# Shaping a minibinder for an MpsC family protein

The target is a Na-translocating system protein of the MpsC family, from Bacillaceae.

Target sequence, possibly a single domain: MPEEIYSCEINDRTLLVIRNGILVRIEKELIRLGNGDLLKRVKRNLEKGFLHNNSQFEANLNKQIIESFVDWDFDLDKSVILFILNPTEPNKHSFKQIDIE

Starting minibinder: MNLESFYPRMDDFMQEVTSNISKKSGDPSDKVIENLMKLAEEDAEEVEEEEDPFEIEPEESSESSSSLHSLVDLFAYVFYRRPERLLKAIAQ

Structure prediction before any mutation:
């Protein structure tokens, strides 16, 4: 099944991503062979590392990633990512003043 | 995270997988590894189809090592491409 990715900007600092069809053939077989816990550890370590160290990803968002929360459900073949973002420059995307009070 | 911190963890992962399989099935690890290689190759073809065809060097897959080493390289390729797909989807 091809992977489907949906994103929703909840606000200018929060991005929700839902992924369907997240397991490829080799991963499904590894899970069938009893290695699902190992696979989840690898996905957690490696995918989160990609997100935190990927300057191109931040450039495409035009925002800085402060934090990411990622989880997978291998039975449903789904994943959820919640990004907490910080706007990097007012000039790039600023339509409002950020003055507090 | 980059490829340099990726490979040691993936190698450790695949060694653990191979050990678990060998303990359960006695000694069919070559057949299991061959099947995993086939599945990984099919997955790599789908990754390239969904993105612009890069000439990501499909290899350096060294035949001098065991088939397990080649499997690690191929799975690393498939696994590393996933954040790129996420990036592309969000940019739309």
């Amino acid at each position: 099944m091809p992977e489907e990715i949906y994103s929703c900007e909840i606000n200018d600092r929060t991005l929700l991503v839902i992924r369907n069809g997240i397991l490829v053939r080799i991963e499904k077989e590894l899970i069938r062979l009893g290695n699902g816990d190992l696979l989840k550890r690898v996905k957690r370590n490696l995918e989160k590392g990609f997100l935190h160290n990927n300057s191109q990803f931040e450039a495409n968002l035009n925002k800085q990633i402060i934090e990411s929360f990622v989880d997978w459900d291998f039975d449903l073949d789904k994943s959820v990512i919640l990004f907490i973002l910080n706007p990097t420059e007012p000039n790039k995307h600023s339509f409002k003043q950020i003055d507090i009070e | 995270m980059n490829l340099e911190s990726f490979y040691p963890r993936m190698d450790d992962f695949m060694q653990e997988v191979t050990s678990n399989i060998s303990k359960k099935s006695g000694d069919p690890s070559d057949k299991v590894i061959e099947n995993l290689m086939k599945l990984a190759e099919e997955d790599a073809e789908e990754v390239e189809e969904e993105e612009d065809p890069f000439e990501i060097e499909p290899e350096e897959s060294s035949e001098s090592s065991s088939s397990l080493h080649s499997l690690v390289d191929l799975f690393a390729y498939v696994f590393y491409r996933r954040p790129e797909r996420l990036l592309k989807a969000i940019a739309q």

All structures and binding changes here are computed predictions, not laboratory measurements.

## Helices 1 and 3 beside the target's Leu46 and Glu47

Q: What does Pro83→His do in the binder's helix 3?

A: It is predicted to strengthen binding greatly. Proline rests against the target's Phe50, while histidine keeps that contact and also packs against and hydrogen bonds to the target's Glu47. The added reach probably helps, as may removing a proline from a helix, though contacts shift elsewhere too. This variant becomes the parent, the best design so far and the base for further edits.

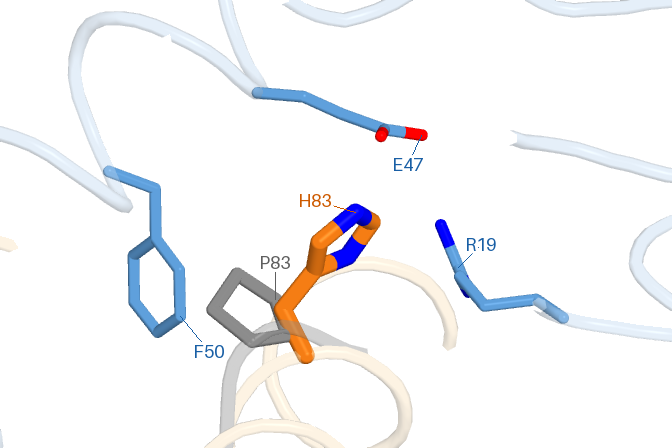
Pro83→His near target Arg19, Glu47 and Phe50, with the old side chain in gray, the new one in orange and target residues in blue. Here and below, any dashes link polar atoms that lie close in one sampled model; the description keeps to bonds found in a majority of the models.

Q: How does Arg9→Glu + Ile21→Leu fare in helix 1?

A: The variant is predicted to bind better, and both edits carry forward. Binder Glu9 keeps arginine's contact with target Leu46 and adds a hydrogen bond to target Asn45. At binder position 21, either side chain only grazes the target's Leu33 and Asn35. Position 9 looks the likelier contributor, but neither edit is tested alone.

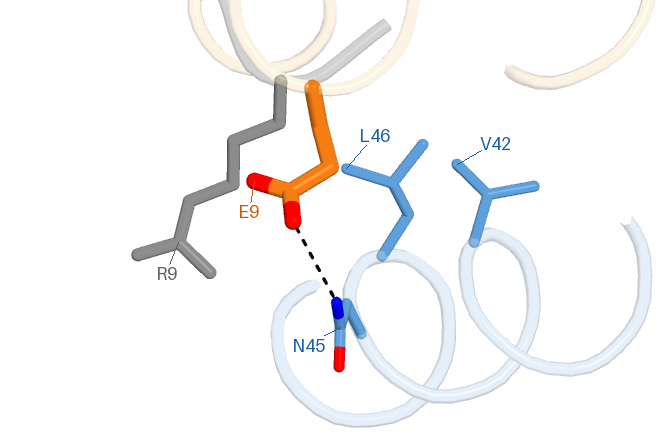
Arg9→Glu beside the target's Val42, Asn45 and Leu46.

## The Arg25 and Phe50 patches of the target

Q: What follows from Val32→Met + Asn35→Leu + Asp43→Pro in helix 2?

A: This set is expected to reduce affinity sharply, so the parent stays. In the parent, binder Val32 and Asn35 hardly meet the target. Binder Asp43, however, forms a salt bridge with target Arg25 and hydrogen bonds to the backbone of Arg25 and Ile26. Proline can do neither and tends to disrupt helices. That makes it the main suspect, although the variant cannot be placed reliably on the target and its contacts are unknown.

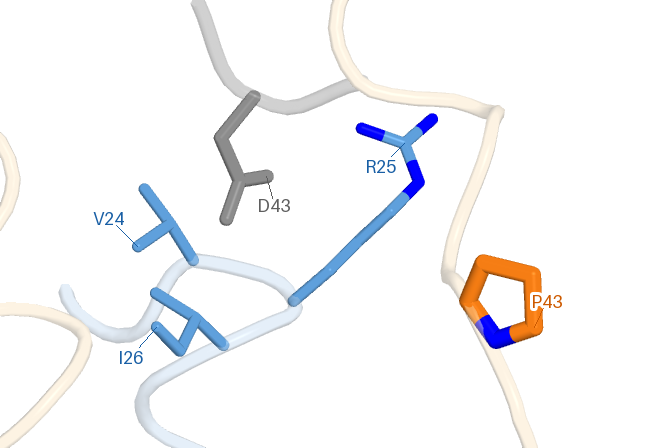
Asp43→Pro, overlaid on the parent's pose, with target Val24, Arg25 and Ile26.

Q: What about Leu39→Phe + Leu87→Ile?

A: Predicted binding is essentially unchanged, and neither edit is kept. In helix 2, Phe39 meets the same target residues as leucine: Arg25, Ile26 and Glu29. In helix 3, Ile87 lets go of target Leu51 and Asn54 but holds Phe50 and Phe57, suggesting that these two rings are its more important partners.

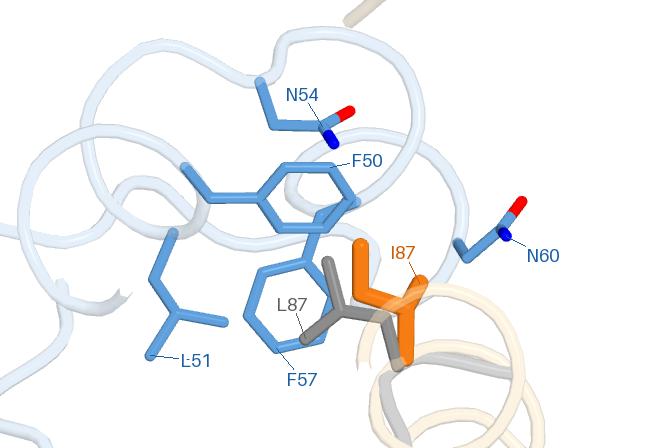
Leu87→Ile among target Phe50, Leu51, Asn54 and Phe57.

Q: How does Glu9→Ile + His83→Glu + Leu87→Met compare?

A: It is predicted to bind about as well as the parent, which is retained. Binder Ile9 replaces the hydrogen bond to target Asn45 with packing, and Met87 still covers target Phe50, Leu51 and Phe57. Binder Glu83 stays against target Glu47 and Phe50, trading the hydrogen bond for a salt bridge to target Arg19 and a close approach to Glu47's negative charge. Gains and losses may cancel, and neither lost hydrogen bond appears indispensable.

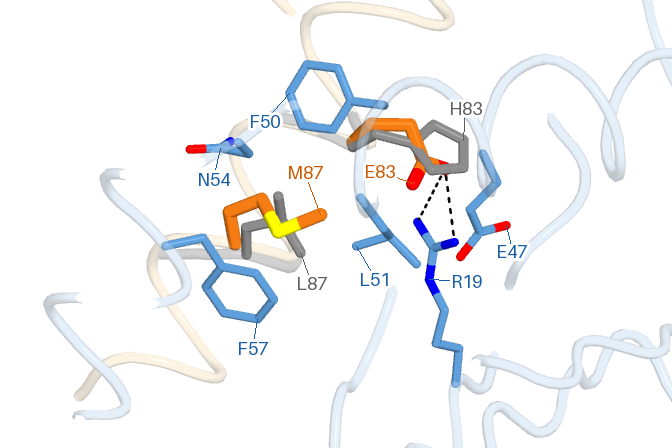
Leu87→Met and His83→Glu with target Arg19, Glu47, Phe50 and Phe57.

Q: What happens with the shorter side chains of Leu21→Ala + Glu42→Asp?

A: Expected affinity holds about level, and the edits are set aside. Binder position 21 has little contact to lose. In helix 2, Asp42 still touches target Arg25 but lacks glutamate's salt bridge, perhaps at little cost because binder Asp43 and Glu46 also pair with that arginine.

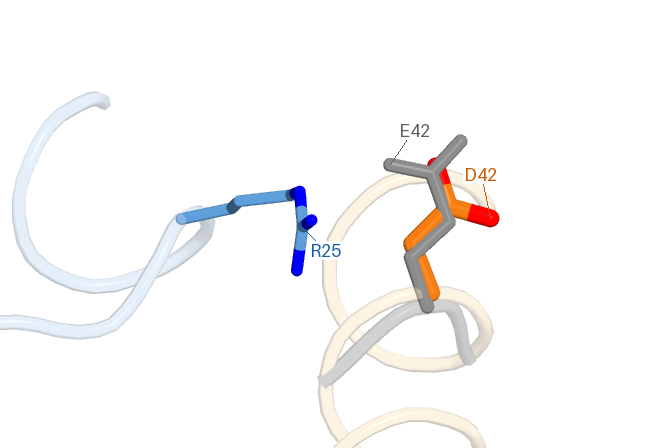
Glu42→Asp next to the target's Arg25.

Q: And Glu42→Gln + Asp43→Arg + Phe79→Leu?

A: This variant is predicted to bind far worse and is dropped. No dependable bound arrangement emerges, so any explanation rests on the parent. There, binder Glu42 and Asp43 both pair with target Arg25; the edits remove two negative charges and add a positive one, plausibly causing repulsion. Helix 3 also loses a ring that lies against target Lys43, Leu46 and Glu47, so the cost may be shared.

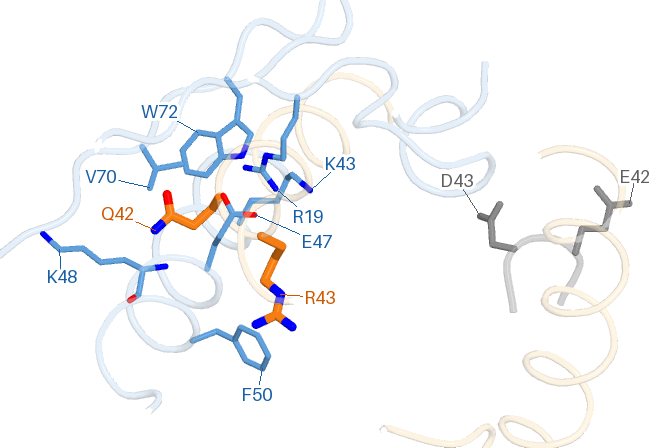
Asp43→Arg and Glu42→Gln, overlaid on the parent's pose, with target residues including Arg19, Lys43, Glu47 and Phe50.

## The faces and edges of helices 1 and 3

Q: What is the effect of Ser5→Glu?

A: Modelled binding barely moves, and the parent keeps its serine. Neither side chain makes a lasting contact with the target from this spot early in helix 1, so the new charge has no evident partner.

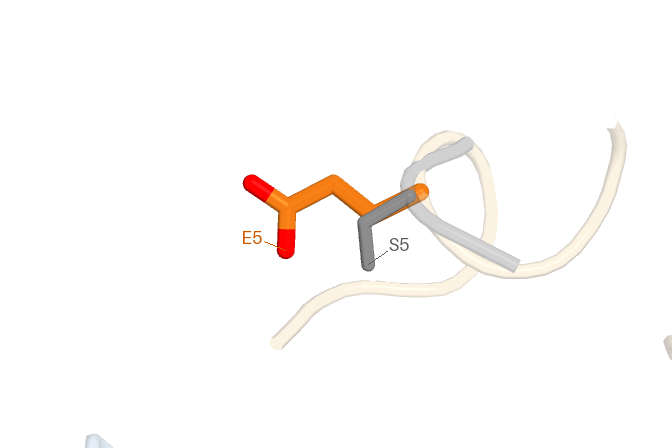
Ser5→Glu, with no target residue near enough to draw.

Q: Where does Glu16→Tyr + His83→Arg + Glu84→Phe lead?

A: The combination is predicted to diminish binding and is not adopted. Binder Tyr16 still meets target Leu38 but loses the salt bridge to Arg41. Binder Arg83 keeps target Phe50 while losing Glu47, and Phe84 finds no stable partner where glutamate brushed Phe50. Either lost polar contact could matter. Notably, an opposite charge is not enough to make Arg83 pair with the target's Glu47.

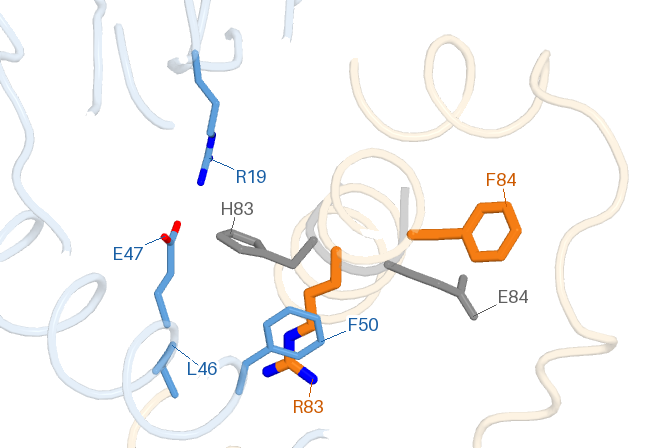
His83→Arg and Glu84→Phe near target Arg19, Leu46, Glu47 and Phe50.

Q: What does Tyr77→Thr do?

A: It leaves predicted affinity much the same and is not carried forward. Although helix 3 supplies many contacts, neither tyrosine nor threonine engages the target consistently here, which probably explains why the ring is dispensable.

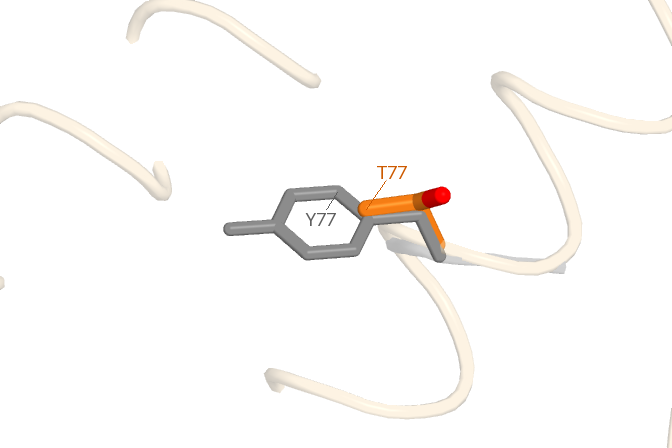
Tyr77→Thr, with no target residue within drawing range.

Q: How does the binder respond to Val32→Ile + Ile90→Glu?

A: The pair is predicted to weaken binding severely, and the parent stands. Binder position 32 skims target Leu33 either way. Binder Ile90 sits against the target's nonpolar Val17 and Phe57, whereas Glu90 lies against Phe57 and Leu61 and hydrogen bonds to target Ser7. That bond probably cannot repay the cost of moving a charge from water onto a greasy surface, though the edit at 32 may also contribute.

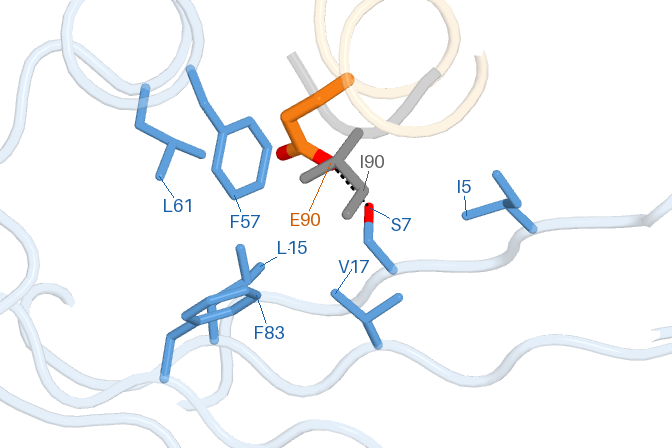
Ile90→Glu among target Ser7, Val17, Phe57 and Leu61.

Q: What comes of Phe6→Gln + Tyr80→Arg?

A: These edits are expected to reduce affinity, so both are discarded. In the parent, both binder rings contact target Phe50. Arg80 maintains its contact, but Gln6 no longer settles against the target. A reasonable inference is that Phe50 prefers hydrophobic neighbors to this more polar pair.

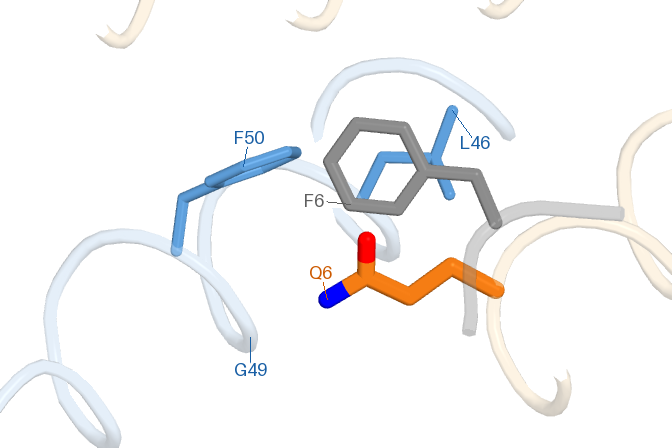
Phe6→Gln beside target Leu46, Gly49 and Phe50.

## From Arg25 and Glu27 across to the target's Leu46

Q: How does Phe6→Met + Leu39→Glu + Phe75→Tyr perform?

A: It is predicted to boost binding, and all three edits enter the parent. Binder Met6 keeps target Phe50 and also reaches Leu46. In helix 3, Tyr75 gives up target Leu39 but stays against Ile26 and Glu27, adding a hydrogen bond to Glu27. Binder Glu39 still meets target Arg25 and Ile26, although it lies near the like-charged Glu29.

Methionine's flexibility and tyrosine's hydroxyl are both plausible contributors. So are new hydrogen bonds from binder Asn35 to target Glu29 and from binder Arg82 to the backbone of target Ile22. No single edit can claim the gain.

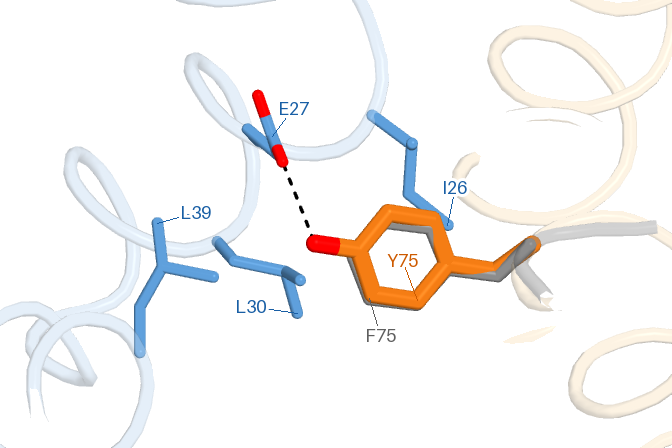
Phe75→Tyr with the target's Ile26, Glu27, Leu30 and Leu39.

Q: What about Leu3→Glu + Phe79→Leu?

A: The variant is predicted to bind worse and goes no further. Binder position 3 has no persistent contact before or after. Binder Phe79 lies across target Lys43, Leu46, Glu47 and Phe50, while leucine only brushes this surface. The smaller side chain probably leaves the site underfilled.

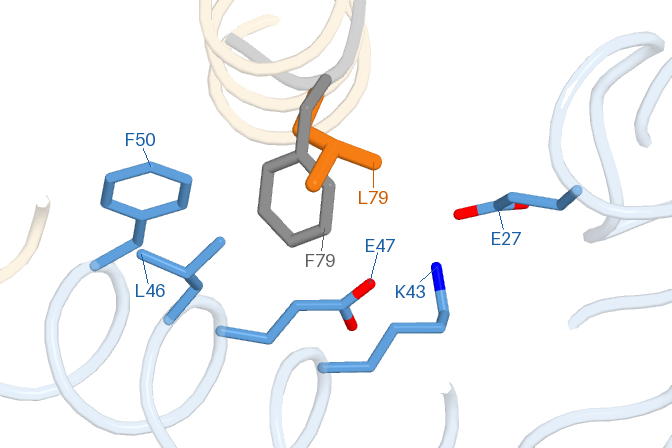
Phe79→Leu facing target Lys43, Leu46, Glu47 and Phe50.

Q: What does Glu42→Gln + Leu71→Val bring?

A: It is predicted to weaken binding, leaving the parent in place. Binder Gln42 exchanges the salt bridge with target Arg25 for a hydrogen bond, and Val71, in helix 3, scarcely reaches the target Ile26 that leucine packs against. Since Asp42 loses the same bridge without evident cost, the likelier causes are the missing negative charge, the looser packing, or both.

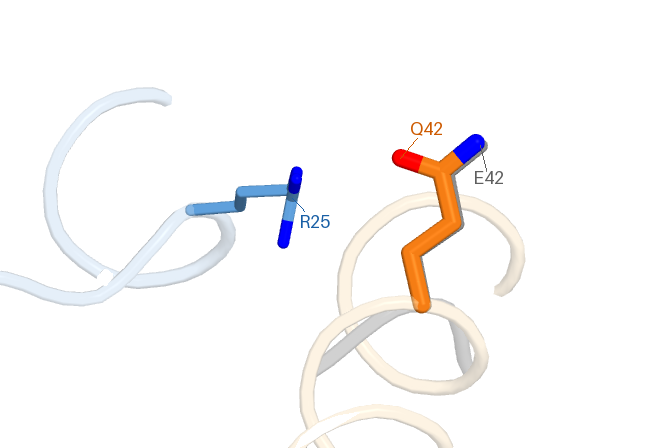
Glu42→Gln alongside the target's Arg25.

Q: How does Val32→Ile + Glu46→Gln + Leu71→Phe turn out?

A: It is expected to reduce affinity substantially, and none of it is kept. Binder Gln46 turns a salt bridge with target Arg25 into a hydrogen bond, Ile32 sits more closely against target Leu33, and Phe71 still touches target Ile26. The binder's Glu39 loses Ile26, and its Arg82 loses the bond to target Ile22. Lost charge or crowding may contribute, but the contacts do not fully explain so large a drop.

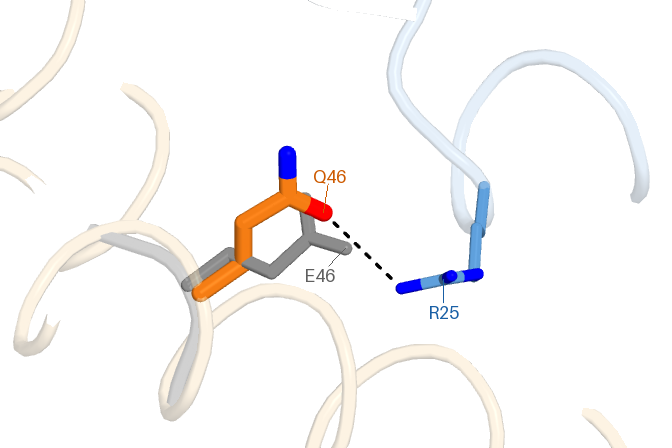
Glu46→Gln alongside the target's Arg25.

## The whole interface

The best design carries Phe6→Met + Arg9→Glu + Ile21→Leu + Leu39→Glu + Phe75→Tyr + Pro83→His. It is predicted to bind far better than the starting design, with a confidently modelled interface.

Final sequence: MNLESMYPEMDDFMQEVTSNLSKKSGDPSDKVIENLMKEAEEDAEEVEEEEDPFEIEPEESSESSSSLHSLVDLYAYVFYRRHERLLKAIAQ

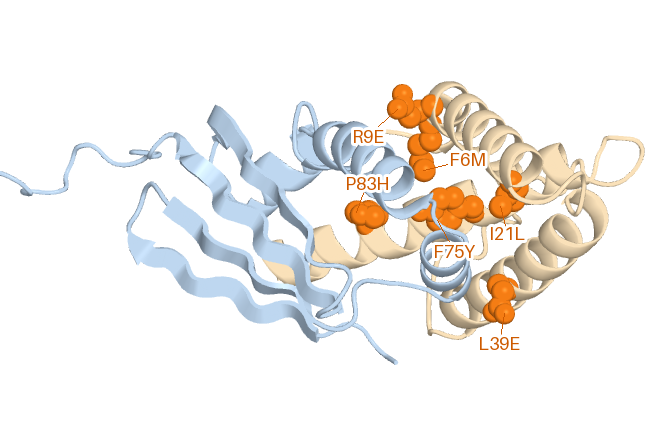
The final complex, with the target in pale blue, the binder in pale orange and side chains that differ from the start as orange spheres.

Around the target's Arg25, the predictions favor acidic residues at binder positions 42, 43 and 46, with Asp43 also gripping the target backbone. Nearby, they favor binder Leu71 against target Ile26, and a ring at 75, with tyrosine able to hydrogen bond to target Glu27.

Around the target's Leu46 and Phe50, they favor a nonpolar side chain at binder position 6 and aromatic ones at 79 and 80. Position 83 does best with a residue that reaches both target Glu47 and Phe50; histidine there is the only gain traced to a single edit. Hydrophobic residues suit binder positions 87 and 90 beside target Phe57. Binder positions 5 and 77 appear tolerant.

The predictions argue against proline or arginine at binder position 43, neutralizing the acidic cluster, a charge at 90, resizing Leu71 and shrinking Phe79. Every variant that alters binder Val32 also fares much worse, despite its light contact. All these cautions come from combined edits, so each remains an inference.